The starting design is a nanobody set against gamma-glutamylcyclotransferase from spider mites (Tetranychidae).

Target sequence: MSQNTIRYFCYGSNLLSDRIHVRLKSATVISNGTLDDYKLTFSGYSKLWKGATANIIPHQGSKVIGVIWSITYKDLEQLNLQEDGYRLIAVNINVDQGEVIECITYVQTNEEIQRGKDILGSQDGIPSTVYKGVIIKGAVEHKLPESYIEMIKTFKAIENVDCELAHLV

Starting nanobody: EVQLVESGGGLVQPGGSLRLSCAASGRTFSDYVFGWFRQAPGQEREFVALILADNGFTDYSDSAKGRFTISRDNAKNTVYLQMNSLKPEDTGVYFCAAQKNGGRFKFYWGQGTQVTVSS

Co-folded model of the target and the binder:
């Protein structure tokens, strides 16, 4: 049996199983996890989601909480198609009992961040209601800490967008 | 766009070593994620090793871990696969693949180099 899998830490729309399995049919959960000294933000622009999308930036003292998926190389190819405007980095994710798992994850390029400013103008950094809802639904599905979910709910959202993925929420 | 040319394959006895090279030409080498894949006759292409653009993160298939090492030399625009303790089941065509990190998600593939591990 081939052992062609890699650990992928997600903090955005791929928290929701119904979303990640659209392209990554064989993705399975390894664990919830915490990335220290990063913070969740929104930037860039997605035509699909009609707003800014999730990003993480270095920020001492902050944390990003998400899910570690086991994905195949075939899944990674599909994920790269989904993640236009993002680049891969490696991160160390804290899991239960003090364990650390090295994972790949996505961060937006500087070009994508600027593209978001150019497209969204005064709405820069604001996700759509549908996109934010997908993230929250995924966080609830995996039982991320309630305080973290409440923090996500405080982000402003662009209302009344015509998004093809509205059925996920 | 990037063009990839593999070299260094050949016939080797079990327990031997080979170093594969993947010369990359085209746009900025340092922005690319590289991987090695292999394909035995009648089988699907399988993952062997990955090296990210940032900070040299590497990952390996279970069959490669401990025996193979992927590396990159940005000054020479070359990716390497050092293969030690070769086994007959390592036989196949080895392909270098590249994907621009953060750009459009097209994989660029080399033509492949044959590795044969046989007595």

Residues are numbered sequentially along each chain, without an antibody numbering scheme. The nanobody's CDR2 loop lies over target strand residues, including Arg87 to Ala90. CDR3 reaches helix residues Glu77 and Asn80 and the strand from Tyr86 to Leu88, while the framework touches the target's Gln3 and Tyr73. All structures and binding changes here are computed, and none has been confirmed by measurement.

## Histidine at 52

How does p.Leu52His affect predicted binding? Negatively, most likely. In CDR2, Leu52 rests against the target's Leu88 and Ile89, whereas the histidine design cannot be placed with confidence. A polar ring may be a poor partner for these aliphatic side chains.

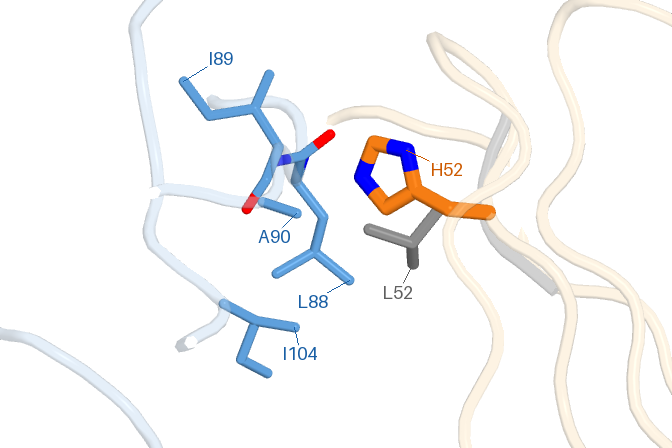
The p.Leu52His design laid onto the earlier pose near target Leu88 and Ile89, with the old side chain gray, the new one orange and target residues blue. Each close-up shows one of several predicted models, with close polar atoms joined by dashes; some don't hold up in repeat predictions, and the text doesn't count them.

## Tyrosine at 52

Does predicted binding rise after p.Leu52Tyr? No, it falls. Again no reliable pose emerges. Tyrosine offers more hydrophobic surface than histidine, but both are flat, rigid rings, so the patch at target Leu88 and Ile89 may prefer leucine's shape. Leu52 stays.

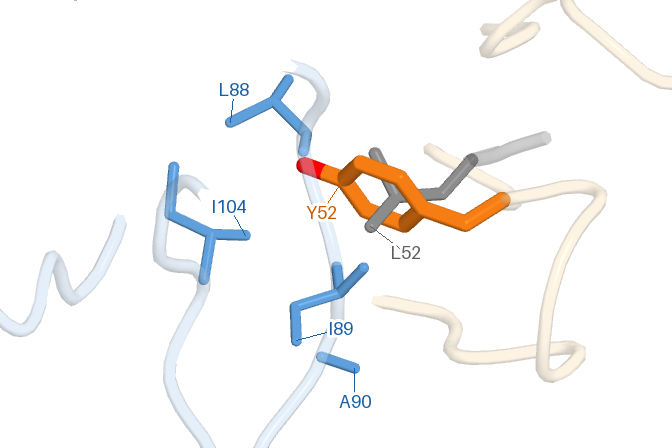
The p.Leu52Tyr mutation near target Leu88, Ile89 and Ala90.

## Leucine at 99

What's the verdict on p.Gln99Leu? Very favourable: predicted binding improves greatly. In CDR3, Gln99 both touches and hydrogen-bonds to the target's Asn80. Leucine keeps only the packing, but Asn80 gains hydrogen bonds from the binder's Asn101 and Lys100 backbone, and binder Gly102 pairs with the backbone of target Gly85. Leucine probably frees Asn80 for other partners and lets the loop settle. This becomes the best design so far.

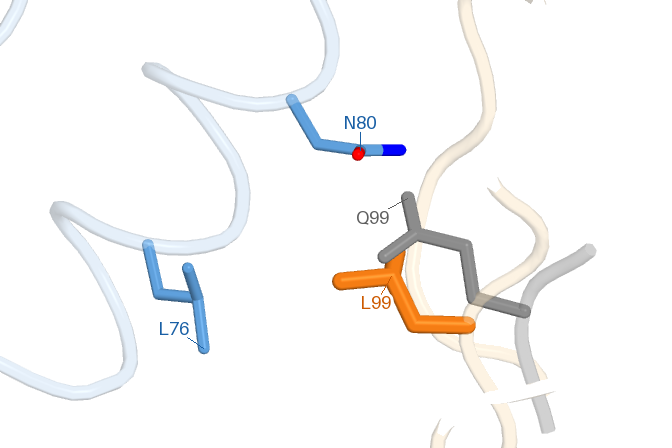
The p.Gln99Leu mutation beside target Leu76 and Asn80.

## Leucine at 101

What impact is p.Asn101Leu expected to have? A strongly negative one. Asn101 of CDR3 lies against the target's Arg87 and Leu88, hydrogen-bonding to Asn80 and the Leu88 backbone. Leucine retains only the Leu88 packing, and the binder's Asp54 and Lys106 lose contacts too. With the loop as it stands, nothing appears to replace those polar anchors, so Asn101 stays.

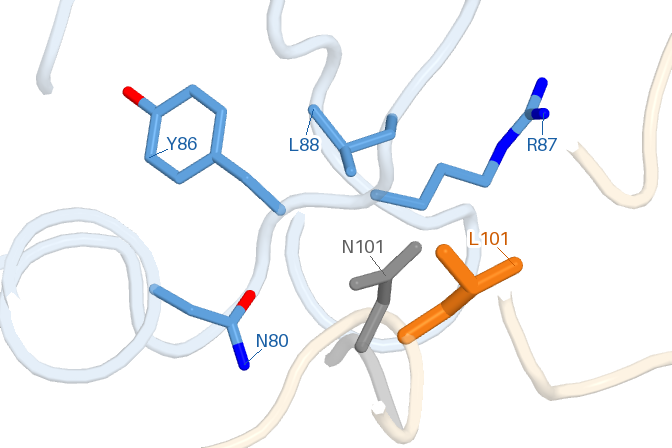
The p.Asn101Leu mutation among target Asn80, Arg87 and Leu88.

## Positions 59, 99 and 107

Do p.Asp59Pro, p.Leu99Ala and p.Phe107Tyr together raise predicted binding? No, they lower it. Pro59 gives up a faint CDR2 contact with target Thr5 and Ile6, and the short Ala99 no longer holds onto target Asn80. In CDR3, Tyr107 still leans on target Glu77 but lacks phenylalanine's backbone hydrogen bond. Asn80 also loses its bonds to binder Lys100 and Asn101. Any of the mutations could be responsible, and none is kept.

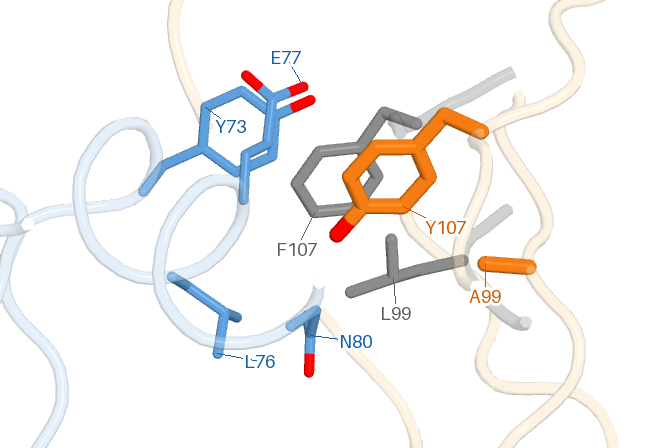
The p.Phe107Tyr and p.Leu99Ala mutations near target Tyr73, Glu77 and Asn80.

## Positions 102, 104 and 106

How do p.Gly102Asp, p.Arg104Tyr and p.Lys106Tyr fare together? Very unfavourably, with much weaker predicted binding. Gly102 pairs with the backbone of target Gly85 and Tyr86, while aspartate only grazes Tyr86 and Thr109. Arg104 and Lys106 flank target Leu81, reaching Asp84 and Glu77 respectively, and neither tyrosine finds a lasting contact. Removing positive charges and adding a negative one near these acidic residues may contribute. The set is dropped.

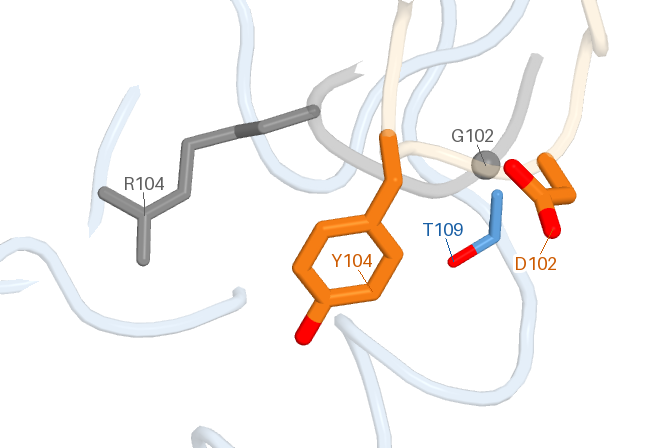
The p.Arg104Tyr and p.Gly102Asp mutations with target Thr109, the old binder laid onto the new pose.

## Methionine at 107

How would you describe the predicted effect of p.Phe107Met? Negative, most likely. Methionine still contacts target Glu77, but the backbone hydrogen bond disappears. Further along CDR3, Asn101 lets go of target Asn80 and its packing on Leu88, and Gly102 parts from target Gly85. Phenylalanine's rigid ring may brace the loop better than a flexible chain, and it stays.

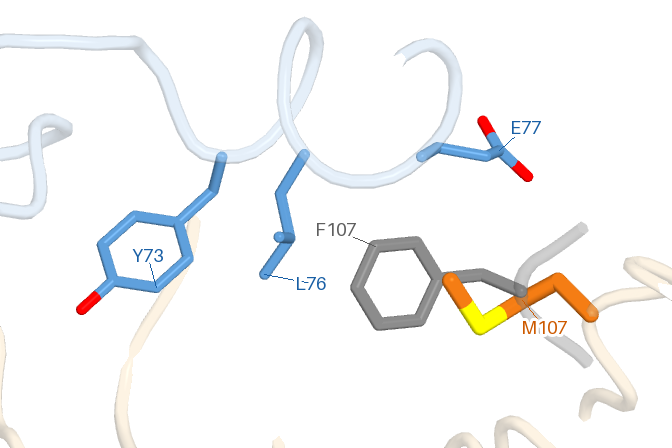
The p.Phe107Met mutation beside target Tyr73, Leu76 and Glu77.

## Glycine at 55

Does p.Asn55Gly strengthen predicted binding? No, it stays about level. Asn55 in CDR2 only brushes the target's Ala90, and glycine makes no persistent contact. Neighbouring Asp54 slips off target Ile89 at little apparent cost. This position seems peripheral, and the mutation is not carried forward.

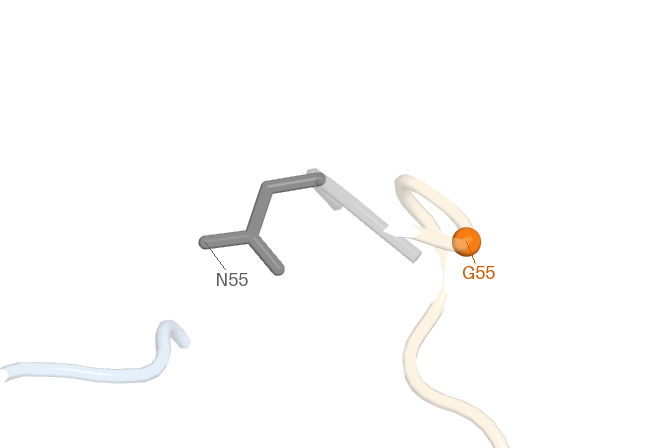
The p.Asn55Gly mutation, with the old binder laid onto the new pose and no target residue near enough to draw.

## Positions 50, 59 and 105

What's the verdict on p.Leu50Pro, p.Asp59Ala and p.Phe105Trp? Very unfavourable: predicted binding drops sharply. Pro50 loses leucine's light touch on target Ile6 and Leu76, Ala59 drifts toward target Glu102, and Trp105 lacks phenylalanine's backbone hydrogen bond to target Asn80. The pose shifts, pulling binder Leu52 off its hydrophobic patch and bringing binder Lys65 near the like-charged target Arg7. Proline could distort CDR2, though its effect is not isolated. All are discarded.

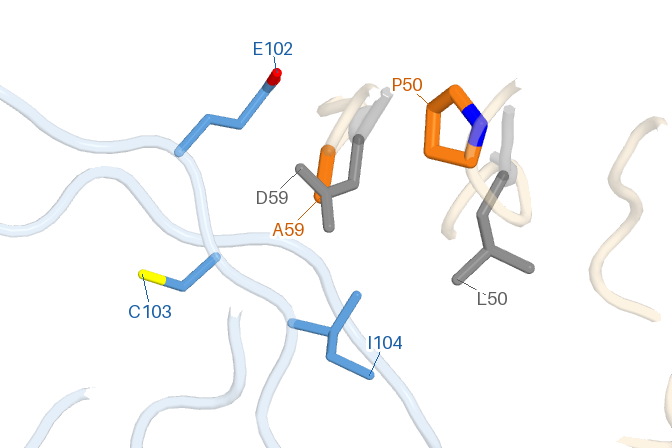
The p.Asp59Ala and p.Leu50Pro mutations with target Glu102, Cys103 and Ile104, the old binder laid onto the new pose.

## Positions 57, 99 and 107

What impact should p.Phe57Arg, p.Leu99Thr and p.Phe107Val have? A strongly negative one is predicted. Before the change, Phe57 of CDR2 covers target Ala90, Glu102 and Ile104, while Leu99 and Phe107 rest on the target helix. Afterwards there is no dependable pose to inspect. Swapping large hydrophobic side chains for charged or smaller ones plausibly removes too much packing at once. The best design so far stands.

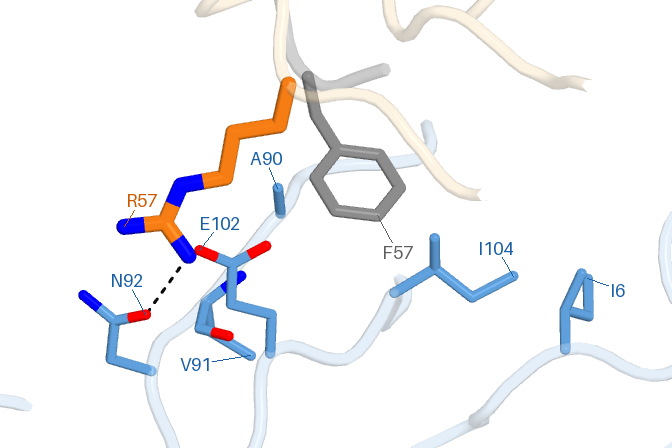
The p.Phe57Arg mutation near target Ala90, Glu102 and Ile104.

## Valine at 101

Does predicted binding rise with p.Asn101Val? No, it falls. Valine preserves the packing on target Arg87 and Leu88, but the hydrogen bonds to Asn80 and the Leu88 backbone go. A new salt bridge from binder Asp59 to target Arg7 does not make up the difference. As with leucine, hydrophobic contact seems insufficient when no hydrogen bond ties this position down. Asn101 remains.

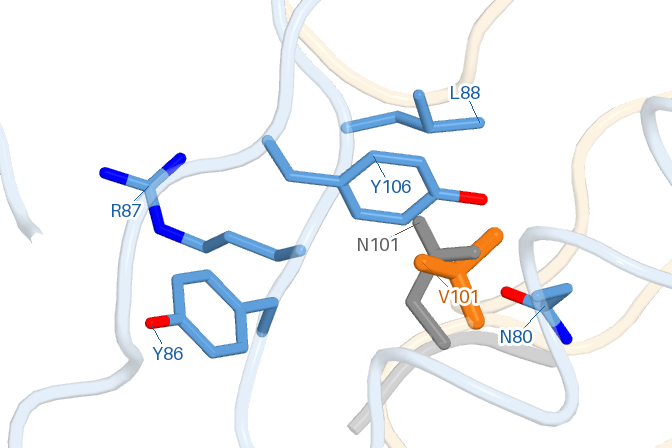
The p.Asn101Val mutation among target Asn80, Arg87 and Leu88.

## Glycine at 104

How does p.Arg104Gly fare? Favourably: predicted binding improves. Arginine lies against target Leu81 and Asp84. Glycine instead bonds backbone to backbone with target Asn80, and binder Gly103 does likewise with target Tyr86, although Asn101 loses its Asn80 bond and Leu88 packing. Having no side chain probably lets CDR3 bend closer to the target's main chain. This is now the best design so far.

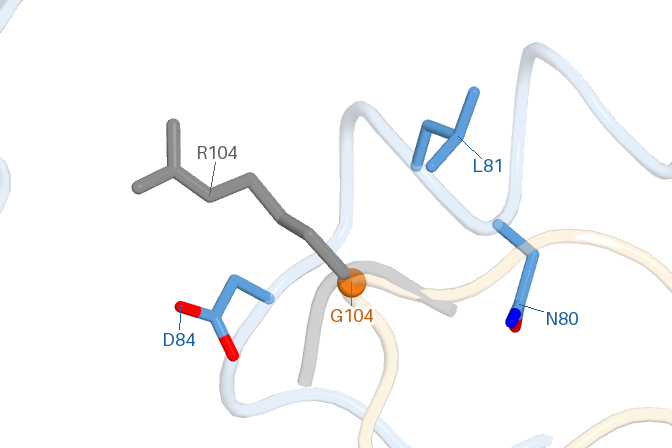
The p.Arg104Gly mutation beside target Asn80, Leu81 and Asp84.

## Arginine at 100

How does p.Lys100Arg affect predicted binding? Negligibly, most likely. Both residues hydrogen-bond to target Asn80 through their backbone, so exchanging one long, positive side chain for another changes little. Lys100 stays in the best design so far.

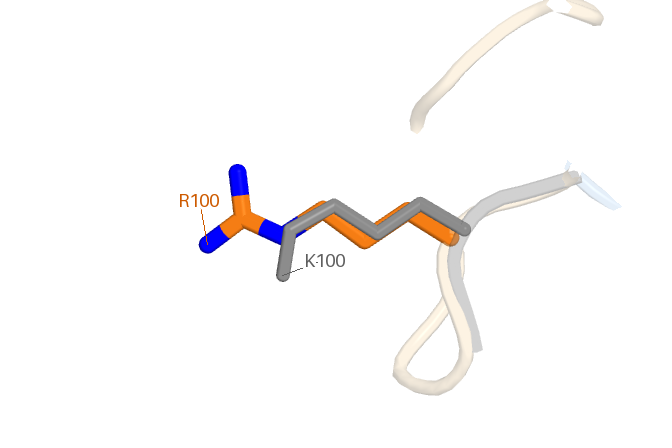
The p.Lys100Arg mutation, with no target residue close enough to draw.

## Positions 33, 102 and 105

Do p.Val33Gln, p.Gly102Lys and p.Phe105Ile lift predicted binding? No, it falls steeply. In CDR1, Gln33 turns a faint contact with target Leu88 into a hydrogen bond to its backbone, and Ile105 preserves the bond to target Asn80. Lys102, however, loses the pairing with target Gly85 and Tyr86. The pose moves, adding framework contacts but separating binder Leu99 from Asn80 and binder Phe57 from target Ile104. The new polar contacts apparently cannot repay these losses, and the set is dropped.

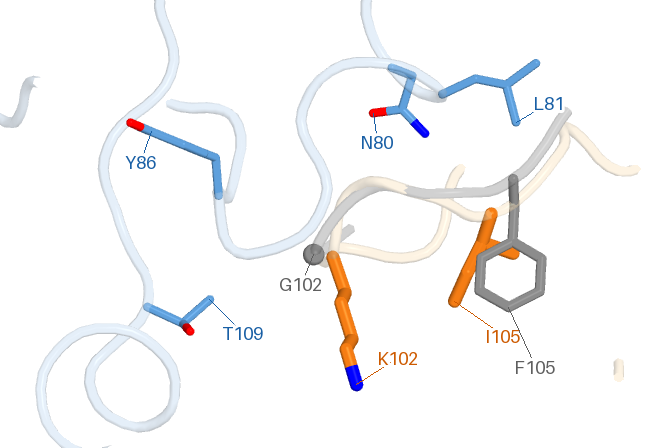
The p.Gly102Lys and p.Phe105Ile mutations near target Asn80, Leu81 and Tyr86.

## Serine at 104

What's the verdict on p.Gly104Ser? Unfavourable, with weaker predicted binding. Serine touches target Leu81 and Asp84, as arginine does, and hydrogen-bonds to the Leu81 backbone. It gives up the main-chain bond with target Asn80, while binder Gly102 and Gly103 lose bonds to target Gly85 and Tyr86 respectively. Even a small side chain seems to hinder the loop's close approach, so Gly104 stays.

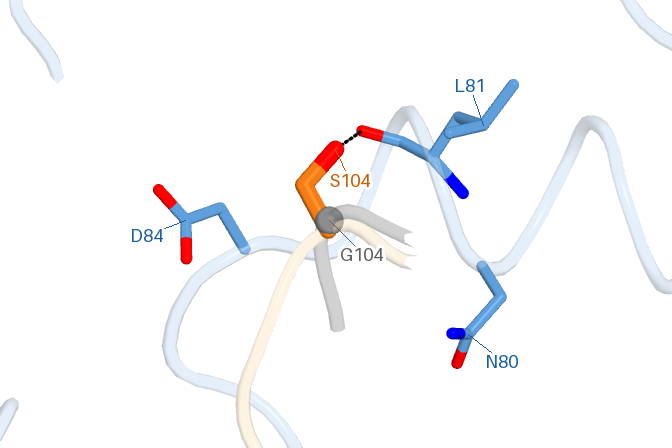
The p.Gly104Ser mutation beside target Asn80, Leu81 and Asp84.

## Positions 100, 101 and 102

What is the expected impact of p.Lys100Arg, p.Asn101Leu and p.Gly102Thr? Positive, most likely. Arg100 keeps the backbone bond to target Asn80. Leu101 packs against target Arg87 and Leu88 and now bonds to the Leu88 backbone through its own, which the earlier leucine design does not. Thr102 surrenders glycine's backbone pairing and binder Leu52 loses some contact, but Gly104 gains another bond to Asn80. The altered loop, which already carries Gly104, may let leucine pack while staying anchored. No single mutation can be credited, and all three enter the best design so far.

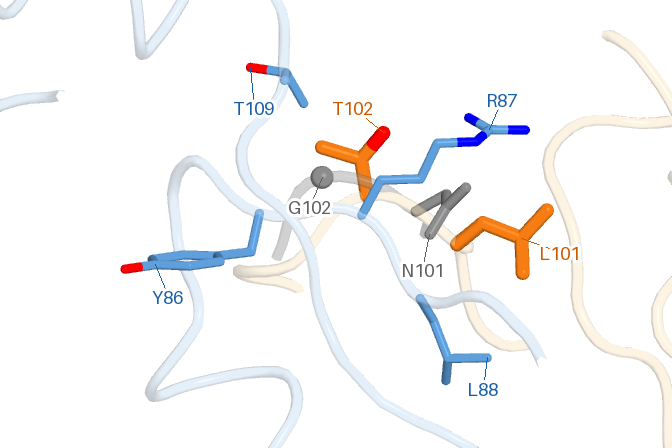
The p.Asn101Leu and p.Gly102Thr mutations near target Tyr86, Arg87 and Leu88.

## Positions 99, 101 and 107

Does predicted binding rise after p.Leu99Val, p.Leu101Arg and p.Phe107Lys? No, it drops greatly. The original residues cover target Leu76, Glu77, Asn80, Arg87 and Leu88, and their replacements yield no trustworthy pose. Valine has less reach, arginine might repel target Arg87, and lysine lacks the ring, but these explanations cannot be separated. None of the mutations is kept.

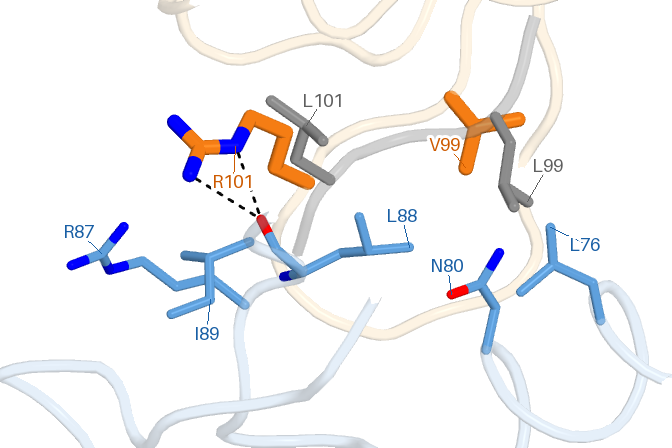
The p.Leu101Arg and p.Leu99Val mutations near target Leu76, Asn80, Arg87 and Leu88.

## The resulting nanobody

The best design overall carries p.Gln99Leu, p.Lys100Arg, p.Asn101Leu, p.Gly102Thr and p.Arg104Gly, all in CDR3. It is predicted to bind far better than the starting design, with a confidently modelled interface.

Final sequence: EVQLVESGGGLVQPGGSLRLSCAASGRTFSDYVFGWFRQAPGQEREFVALILADNGFTDYSDSAKGRFTISRDNAKNTVYLQMNSLKPEDTGVYFCAALRLTGGFKFYWGQGTQVTVSS

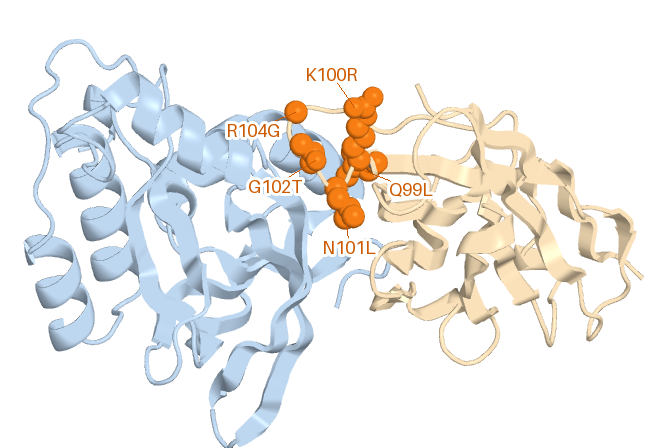
The final complex, with the target pale blue, the binder pale orange and side chains that differ from the start as orange spheres.

## What this target wants

The predictions favor a CDR3 that grips the target's Asn80 and its Tyr86 to Leu88 strand through backbone hydrogen bonds, with hydrophobic packing alongside. Against the helix, they favor leucine at binder position 99, glycine at 104 and phenylalanine at 107. Position 101 seems to need a hydrogen bond to the target Leu88 backbone, supplied by asparagine or, in the remodelled loop, by leucine's main chain. Position 100 accepts lysine or arginine.

In CDR2, the favored design keeps Leu52 on target Leu88 and Phe57 on target Ala90 and Glu102, while Asp54 and Asp59 form salt bridges with target Arg87 and Arg7. Framework residues Phe37 and Phe47 add contact with target Tyr73 and Asn4.

The predictions argue against histidine or tyrosine at binder position 52, arginine or serine at 104, methionine at 107, and a hydrophobic residue at 101 without backbone anchoring. Shortening Leu99 and placing a charge at 102 also look risky, though both appear only alongside other mutations.